# Shaping a minibinder against a Roadblock/LAMTOR2 domain

The target is a Roadblock/LAMTOR2 domain-containing protein from Pseudomonadota, possibly a single domain of it. All structures here are modeled, and every binding outcome is predicted from those models rather than measured.

Target sequence: MSRSSELMKLPGTVAAGLFSRKGFLEEFEGTLTQAEAEEMAGLCAAITLTMEMQGRLLGRLADQSGWDDCYGWVTWGPEMSIVAIHDSLCVVQGGQASFNQLVKAMTESAGTEPVKPGGKGEPNADIG

Starting binder sequence: MKLILDGIEITVTIKLKSDEDSKYIIIQIKIKEGDEEEEFGFFWFFKPIPDPDEIDDEVEEVKSE

The two are predicted to dock like this:
């Protein structure tokens, strides 16, 4: 069973897929068409890149480490939400999603193919 | 933060957390017109990730503001 098929089991998930950092769709299942899934992969990669760039700026301005490594993100609207963790995405119907469960499960799924070297948090010194 | 234009009210709430346990930013946008209200949000997180058991609570907290 593919990672996308496993992600589809998460409550509220109507589409799930894997995408590269360059925005290529690598696998996909759910109610989106192939073209829609390809556009979603590009969008998710662009959002992740944007968040990484904003985090790098914030880390430099605040002289803090840890802001340069975007781990994931969630967006929600009136009807649907998108969760992206590492190289995976889930499209979730509103009102049925638990972001707790989604993020936890997607994090565990990503453990076999890390997008970035993991694990090096620095102590968060507040040097104002 | 609130912006009112032509009977449309837009409220933006920003929460930023940076400590030893988590680094994240939440942005909540509420758009209100009359009795109609829609909410959009964006929650991005960095290392160390927030406790997954708290994500729903953090989202609901900003929605209630």
């Amino acid at each position: 069973m593919s990672r996308s098929s496993e992600l589809m089991k998460l409550p509220g998930t109507v589409a799930a897929g894997l995408f590269s950092r360059k925005g290529f769709l690598e696998e996909f299942e759910g109610t989106l068409t192939q073209a829609e899934a390809e556009e979603m992969a590009g969008l998710c990669a662009a959002i992740t890149l944007t968040m990484e760039m904003q985090g790098r700026l914030l880390g430099r301005l605040a002289d803090q480490s840890g802001w340069d490594d975007c781990y994931g993100w969630v967006t929600w609207g009136p009807e649907m939400s998108i969760v992206a963790i590492h190289d995976s995405l889930c499209v979730v119907q509103g009102g049925q999603a638990s972001f707790n469960q989604l993020v936890k499960a997607m994090t565990e799924s990503a453990g076999t193919e890390p997008v970035k070297p993991g694990g090096k948090g620095e102590p968060n010194a507040d040097i104002g | 933060m609130k912006l009112i234009l032509d009977g449309i009210e837009i409220t933006v709430t920003i929460k930023l957390k940076s400590d030893e346990d988590s680094k994240y930013i939440i942005i909540q946008i509420k758009i209100k017109e009359g009795d109609e209200e829609e909410e959009f949000g964006f929650f991005w997180f960095f290392k160390p990730i927030p406790d997954p058991d708290e994500i729903d609570d953090e989202v609901e907290e900003v929605k209630s503001e």

The 65-residue binder lays its fourth strand along target Tyr71 to Trp76, pairing backbone to backbone. Its second and third strands cover target Trp67, and the loop after the fourth strand reaches target Asp69 and Tyr71. Its helix rests against target Ser98 to Lys104. Each trial modifies the running best, initially this design.

## The paired strand and its flanks

Trial 1 combines S18F, G41V, F43Y and K47R. Binder Ser18 hydrogen-bonds to target Gln64, binder Gly41 and Phe43 pair with the target strand, and binder Lys47 forms a salt bridge with target Asp69. The set is predicted to be strongly unfavorable for binding. No reliable pose emerges. Crowding where glycine meets the target strand is plausible, but no change is isolated.

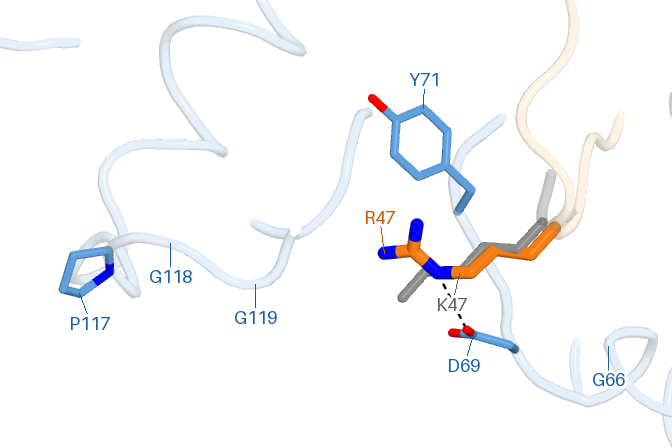
K47R near target Gly66, Asp69 and Tyr71, with the old side chain gray, the new one orange and target residues blue. In every panel, a dashed line is a polar contact in that particular model; the text counts only contacts that most of the models share.

Trial 2 makes E54K at a binder helix position that only grazes target Asn100. The change does not appreciably alter predicted affinity. Lysine is equally peripheral, which probably explains why reversing the charge matters little.

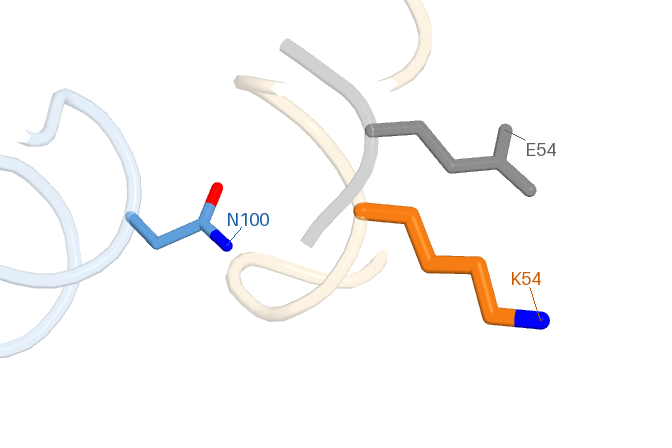
E54K beside target Asn100.

Trial 3 combines I27L, F42V, F46Q and D56Y. Binder Ile27 brushes target Trp76, and binder Phe42 lies on target Thr75. Binder Phe46 packs against target Gly55, Trp67, Asp69 and Cys70, while binder Asp56 engages target Ser98 to Asn100. Together the changes disfavor binding in the model. Leu27 and Val42 keep their predecessors' contacts. Gln46 hydrogen-bonds to the target backbone but leaves Gly55 and Cys70, and Tyr56 retains only target Asn100. Lost nonpolar packing and lost polar anchoring could both contribute.

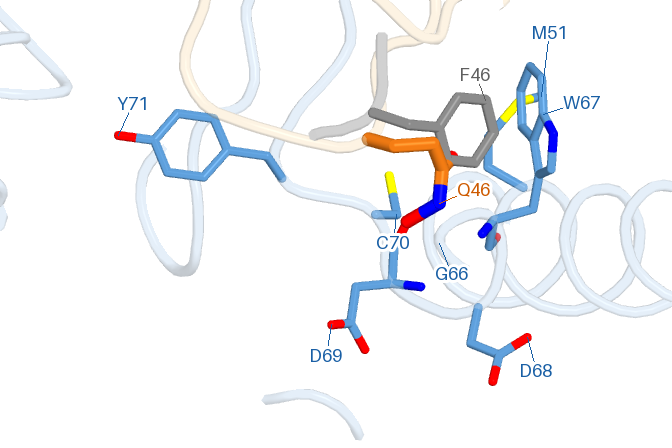
F46Q among target Met51, Trp67, Asp69 and Cys70.

Trial 4 makes F45W, where the binder's phenylalanine nestles among target Tyr71, Gly72, Trp73, Ile85 and Val103. The variant is predicted to bind much like the running best. Tryptophan keeps these contacts and adds target Val74, although binder Lys47 loses its salt bridge. The site appears to accept a larger aromatic ring without rewarding it.

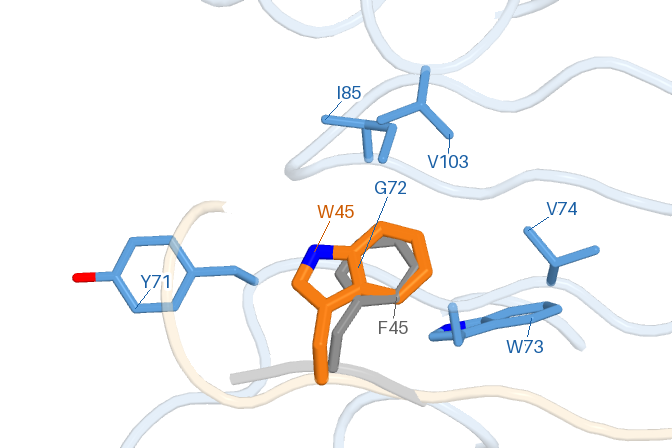
F45W among target Tyr71 to Val74, Ile85 and Val103.

## The target's Trp67 loop and strand edge

Trial 5 combines L16M, K23E, F46M and D56Y. Binder Leu16, Lys23 and Phe46 all pack on target Trp67, and binder Asp56 hydrogen-bonds around target Ser98. The combination is computed to be strongly unfavorable for binding. No dependable pose remains to show why, though disturbing the tryptophan's cover and the helix anchor together may be responsible.

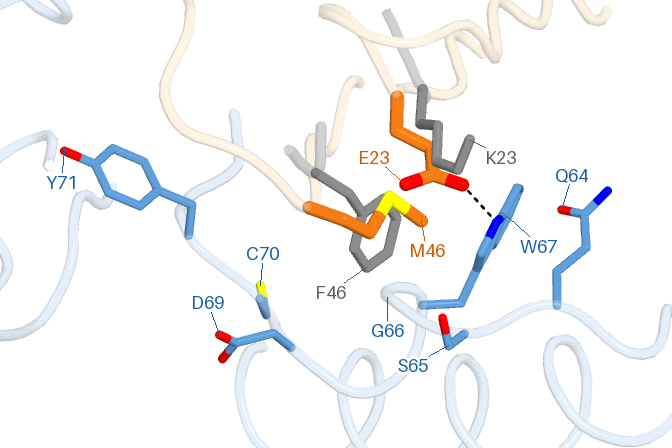
F46M and K23E around target Gly66, Trp67 and Asp69.

Trial 6 pairs S18E with I49V. Binder Ser18 contacts target Gln64 and Trp67, and binder Ile49 rests on target Tyr71. These changes leave predicted affinity essentially unaltered. Both replacements preserve the contacts, suggesting some freedom in side-chain size at these positions.

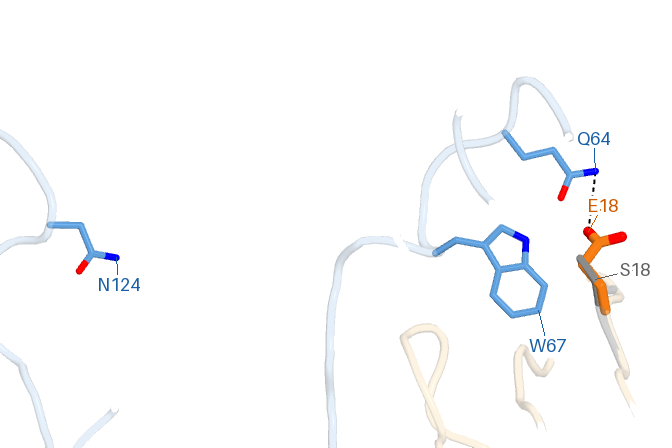
S18E near target Gln64 and Trp67.

Trial 7 pairs F42N with E54D, replacing the binder's ring on target Thr75 and its light contact with target Asn100. The pair has a neutral influence on modeled binding. Asn42 only skims target Val74 to Trp76, and Asp54 stays marginal, so the ring at 42 seems dispensable in this design.

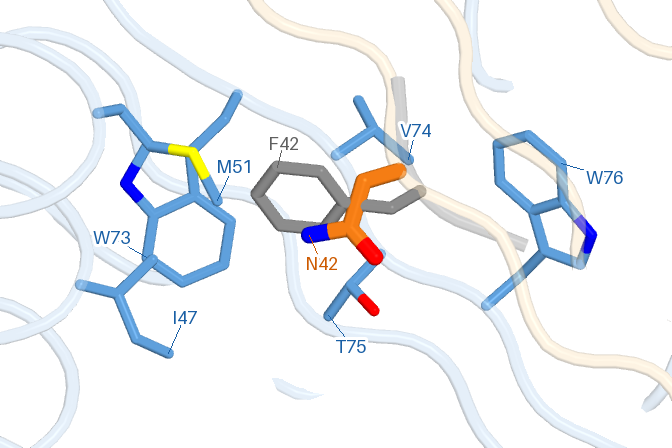
F42N alongside target Trp73 to Trp76.

Trial 8 pairs Q28E with D53T. Binder Gln28 grazes target Trp76, and binder Asp53 forms a salt bridge with target Lys104. The variant is expected to bind about as tightly as the running best. Glu28 makes no steady contact, while Thr53 loses the bridge but keeps a backbone hydrogen bond to target Asn100. Water often weakens surface salt bridges, which may explain the indifference.

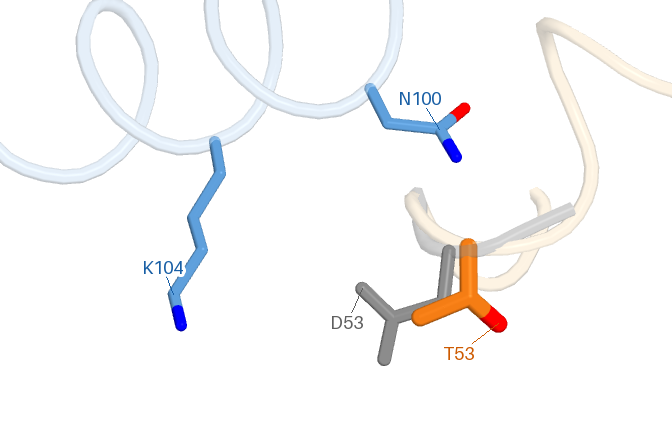
D53T near target Asn100 and Lys104.

Trial 9 combines Q28G, F40L, G41R and D53I. Binder Gln28 and Asp53 sit as just described, binder Phe40 covers target Gly77 and Pro78, and binder Gly41 bonds to target Thr75 and Trp76 through its backbone. The set is predicted to be unfavorable for binding, and the model finds no trustworthy pose. As in trial 1, a side chain at 41 may obstruct strand pairing, but other changes again accompany it.

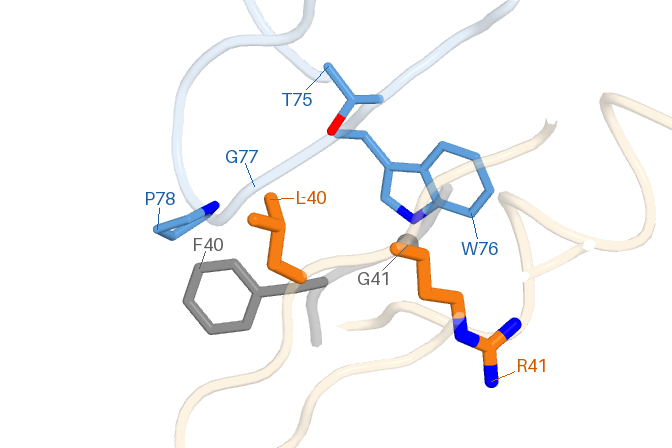
G41R and F40L beside target Thr75 to Pro78.

Trial 10 makes S18A, removing the binder hydroxyl next to target Gln64 and Trp67. Predicted affinity is about unchanged. Alanine still packs on the tryptophan, so the lost hydrogen bond to the glutamine probably contributes little.

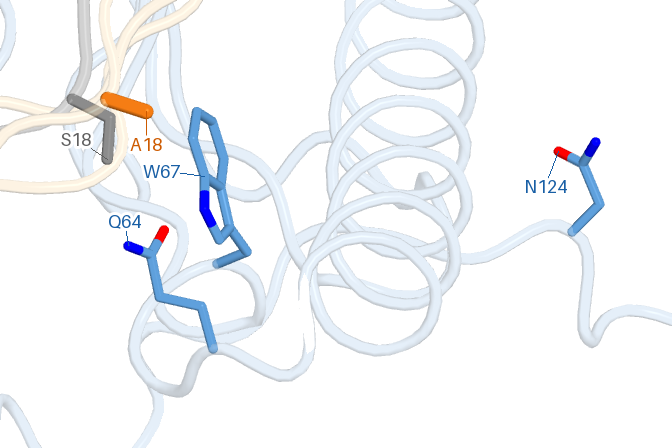
S18A near target Gln64 and Trp67.

Trial 11 makes K47N at the binder lysine that pairs with target Asp69. This change favors binding in the model and becomes the running best. Asn47 hydrogen-bonds to the aspartate, packs on target Gly66 and forms a backbone hydrogen bond with that glycine. The shorter residue may let the loops fit more closely, outweighing the salt bridge.

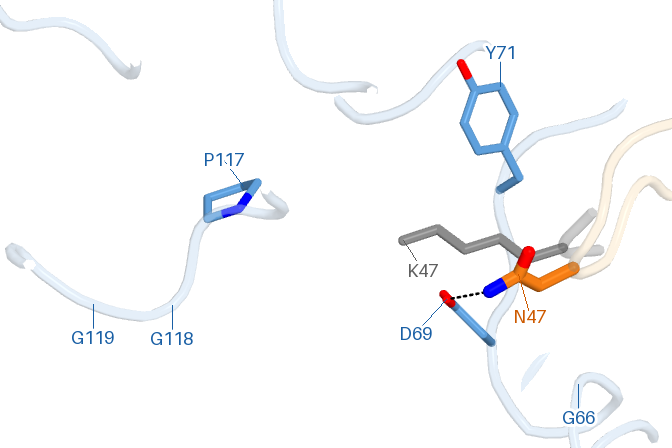
K47N beside target Gly66, Asp69 and Tyr71.

## Target Trp76 and the helix contact

Trial 12 pairs E39N with F43M. Binder Glu39 skims target Trp76 to Pro78, and binder Phe43 makes a backbone hydrogen bond to target Val74. The variant is predicted to bind much like the running best and is not kept. Asn39 remains peripheral, while Met43 preserves the pairing and joins binder Ile26 in packing on target Trp76. The contacts do not explain why this brings no gain.

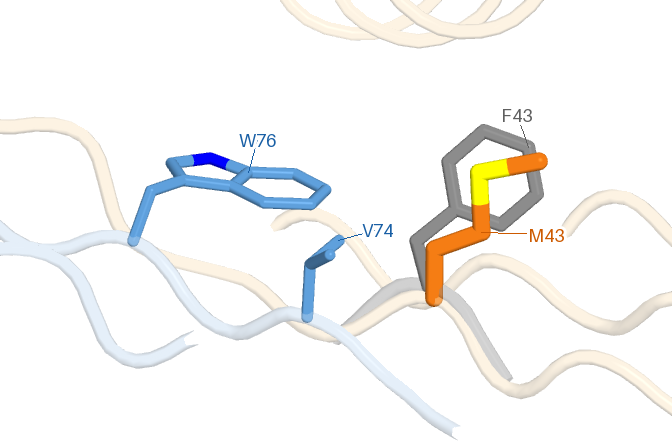
F43M near target Val74 and Trp76.

Trial 13 pairs E54D with D56G. Binder Glu54 grazes target Asn100, while binder Asp56 hydrogen-bonds to target Ser98 and the backbone of target Phe99. The pair is computed to be unfavorable for binding. Asp54 makes no steady contact, Gly56 keeps only a backbone bond to target Asn100, and binder Ile55 leaves target Phe99. Since trial 7 tolerates E54D, the missing aspartate at 56 is the likelier cause.

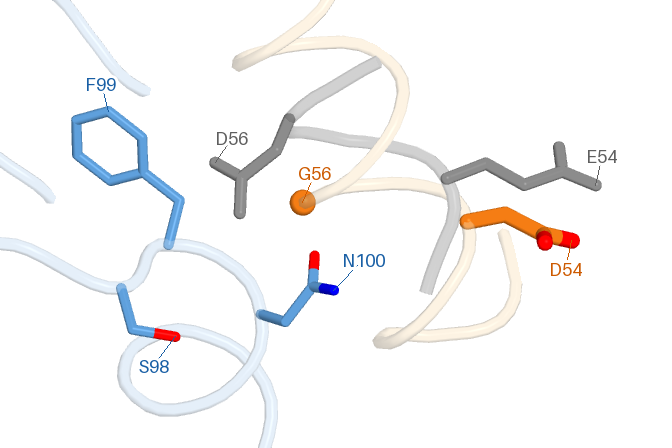
D56G and E54D near target Ser98 to Asn100.

Trial 14 pairs I55M with D56E. Binder Ile55 packs on target Phe99 and Val103, beside the polar contacts of binder Asp56. The changes decrease predicted affinity. Met55 merely brushes the valine, and Glu56 reaches only target Asn100. Glutamate keeps the charge, so side-chain length and shape probably matter here, although the two changes cannot be separated.

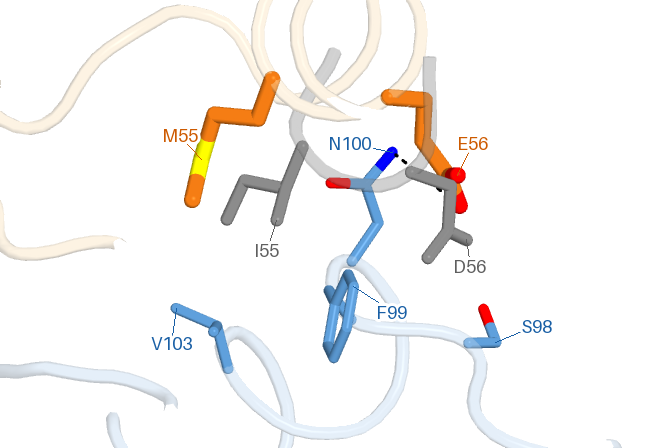
D56E and I55M against target Ser98 to Asn100 and Val103.

## The binder's sheet face

Trial 15 combines E39N, F40Y, F43M and W44F. In the running best, binder Glu39 and Phe40 only skim the region around target Gly77, binder Phe43 pairs with target Val74, and binder Trp44 packs on target Met51 and Gln54. The set favors modeled binding and becomes the running best. Tyr40 covers target Gly77 and Pro78, Met43 packs on target Trp76, and Phe44 sits on target Met51 and Trp73. Asn39 stays marginal, and binder Asn47 leaves target Asp69. Because E39N with F43M is neutral in trial 12, the gain likely depends on the altered ring packing at 40, 44 or both.

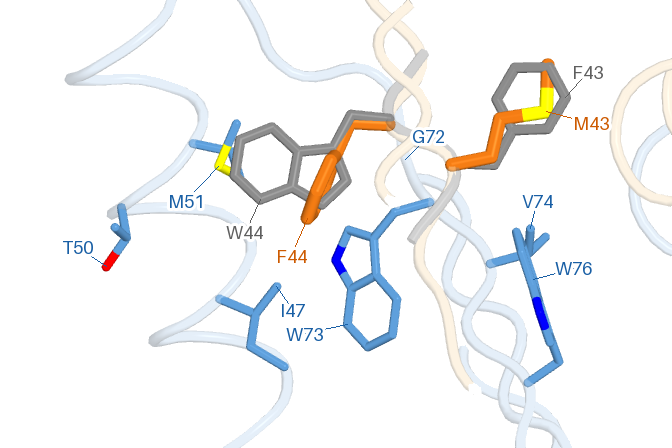
W44F and F43M near target Met51, Trp73, Val74 and Trp76.

Trial 16 pairs K17V with Q28N. Binder Lys17 grazes target Trp67, and binder Gln28 now hydrogen-bonds to target Trp76. The variant is predicted to bind more tightly and becomes the running best. Both replacements keep those contacts, and binder Ile26 gains packing on target Trp76. Valine suits strands and may steady the sheet, but the contacts explain little and neither change is isolated.

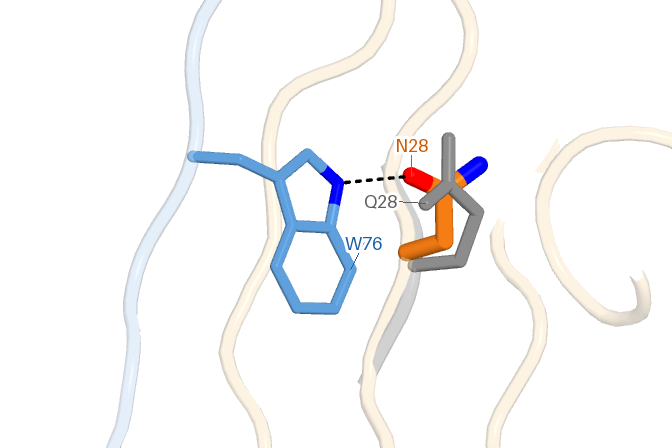
Q28N beside target Trp76.

Trial 17 makes M43Q, where the binder's methionine pairs with target Val74 and packs on target Trp76. The change is predicted to be strongly unfavorable for binding. Gln43 keeps the backbone bond, but it and binder Ile26 and Asn28 all lose contact with the tryptophan. With phenylalanine and methionine both accepted here, a polar amide probably disrupts a nonpolar cluster.

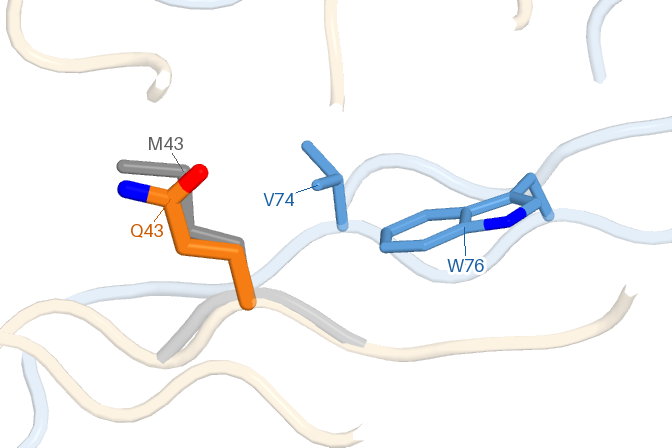
M43Q near target Val74 and Trp76.

Trial 18 combines K23M, M43F, F45S and N47F. Binder Lys23 covers target Gly66 and Trp67, and binder Met43 lies on target Trp76. Binder Phe45 fills the site by target Trp73, Ile85 and Val103, and binder Asn47 bonds to target Gly66. The changes sharply decrease predicted affinity. Met23 and Phe43 preserve their contacts, but Ser45 retains only backbone pairing, and Phe47 trades target Gly66 for Asp69. The emptied site at 45 is a likely cause, possibly alongside the shifted loop.

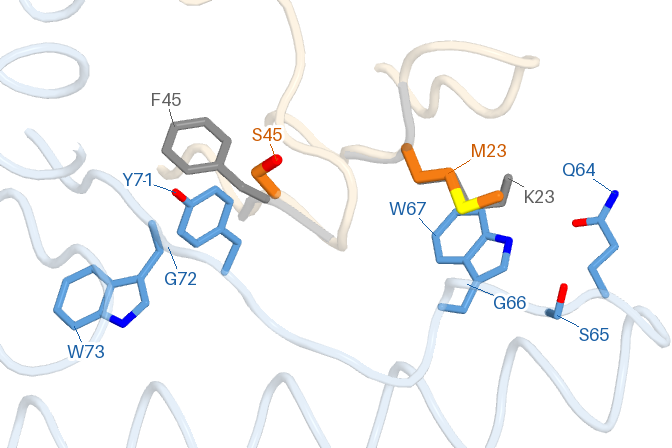
F45S and K23M near target Gly66, Trp67 and Tyr71 to Trp73.

## What the target favors

The best design comes from trial 16 and carries K17V, Q28N, E39N, F40Y, F43M, W44F and K47N. It is predicted to bind far better than the start, with a confidently modeled interface.

Final binder sequence: MKLILDGIEITVTIKLVSDEDSKYIIINIKIKEGDEEENYGFMFFFNPIPDPDEIDDEVEEVKSE

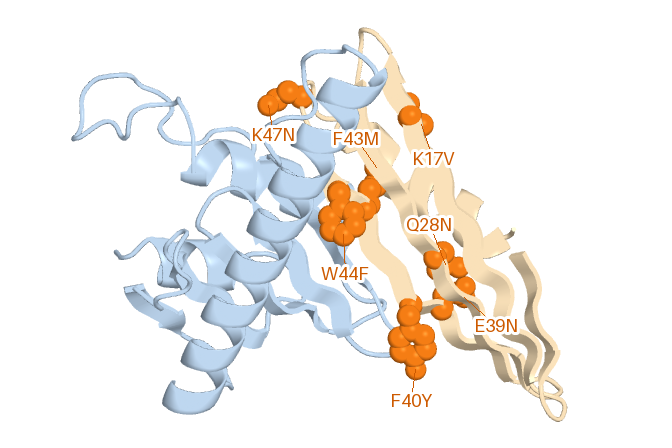
The final complex, with the target pale blue, the binder pale orange and side chains that differ from the start as orange spheres.

The predictions favor backbone pairing of binder positions 41, 43 and 45 with the target strand, supported by nonpolar packing. Position 43 suits methionine or phenylalanine near target Trp76, and 45 suits a large aromatic ring. At 47, asparagine against target Gly66 is preferred over lysine. Tyr40 and Phe44 are favored as part of a set, as is the pair Val17 and Asn28. Combined changes also argue for keeping binder Gly41, Phe46 by target Trp67, and Ile55 and Asp56 by target Ser98 to Val103.

Binder positions 18, 42, 49, 53 and 54 tolerate some variation, and the salt bridges to target Asp69 and Lys104 appear dispensable. The clearest thing to avoid is polar glutamine at 43. Less directly, the models caution against bulk at 41, a small polar residue at 45 and any replacement of the short aspartate at 56.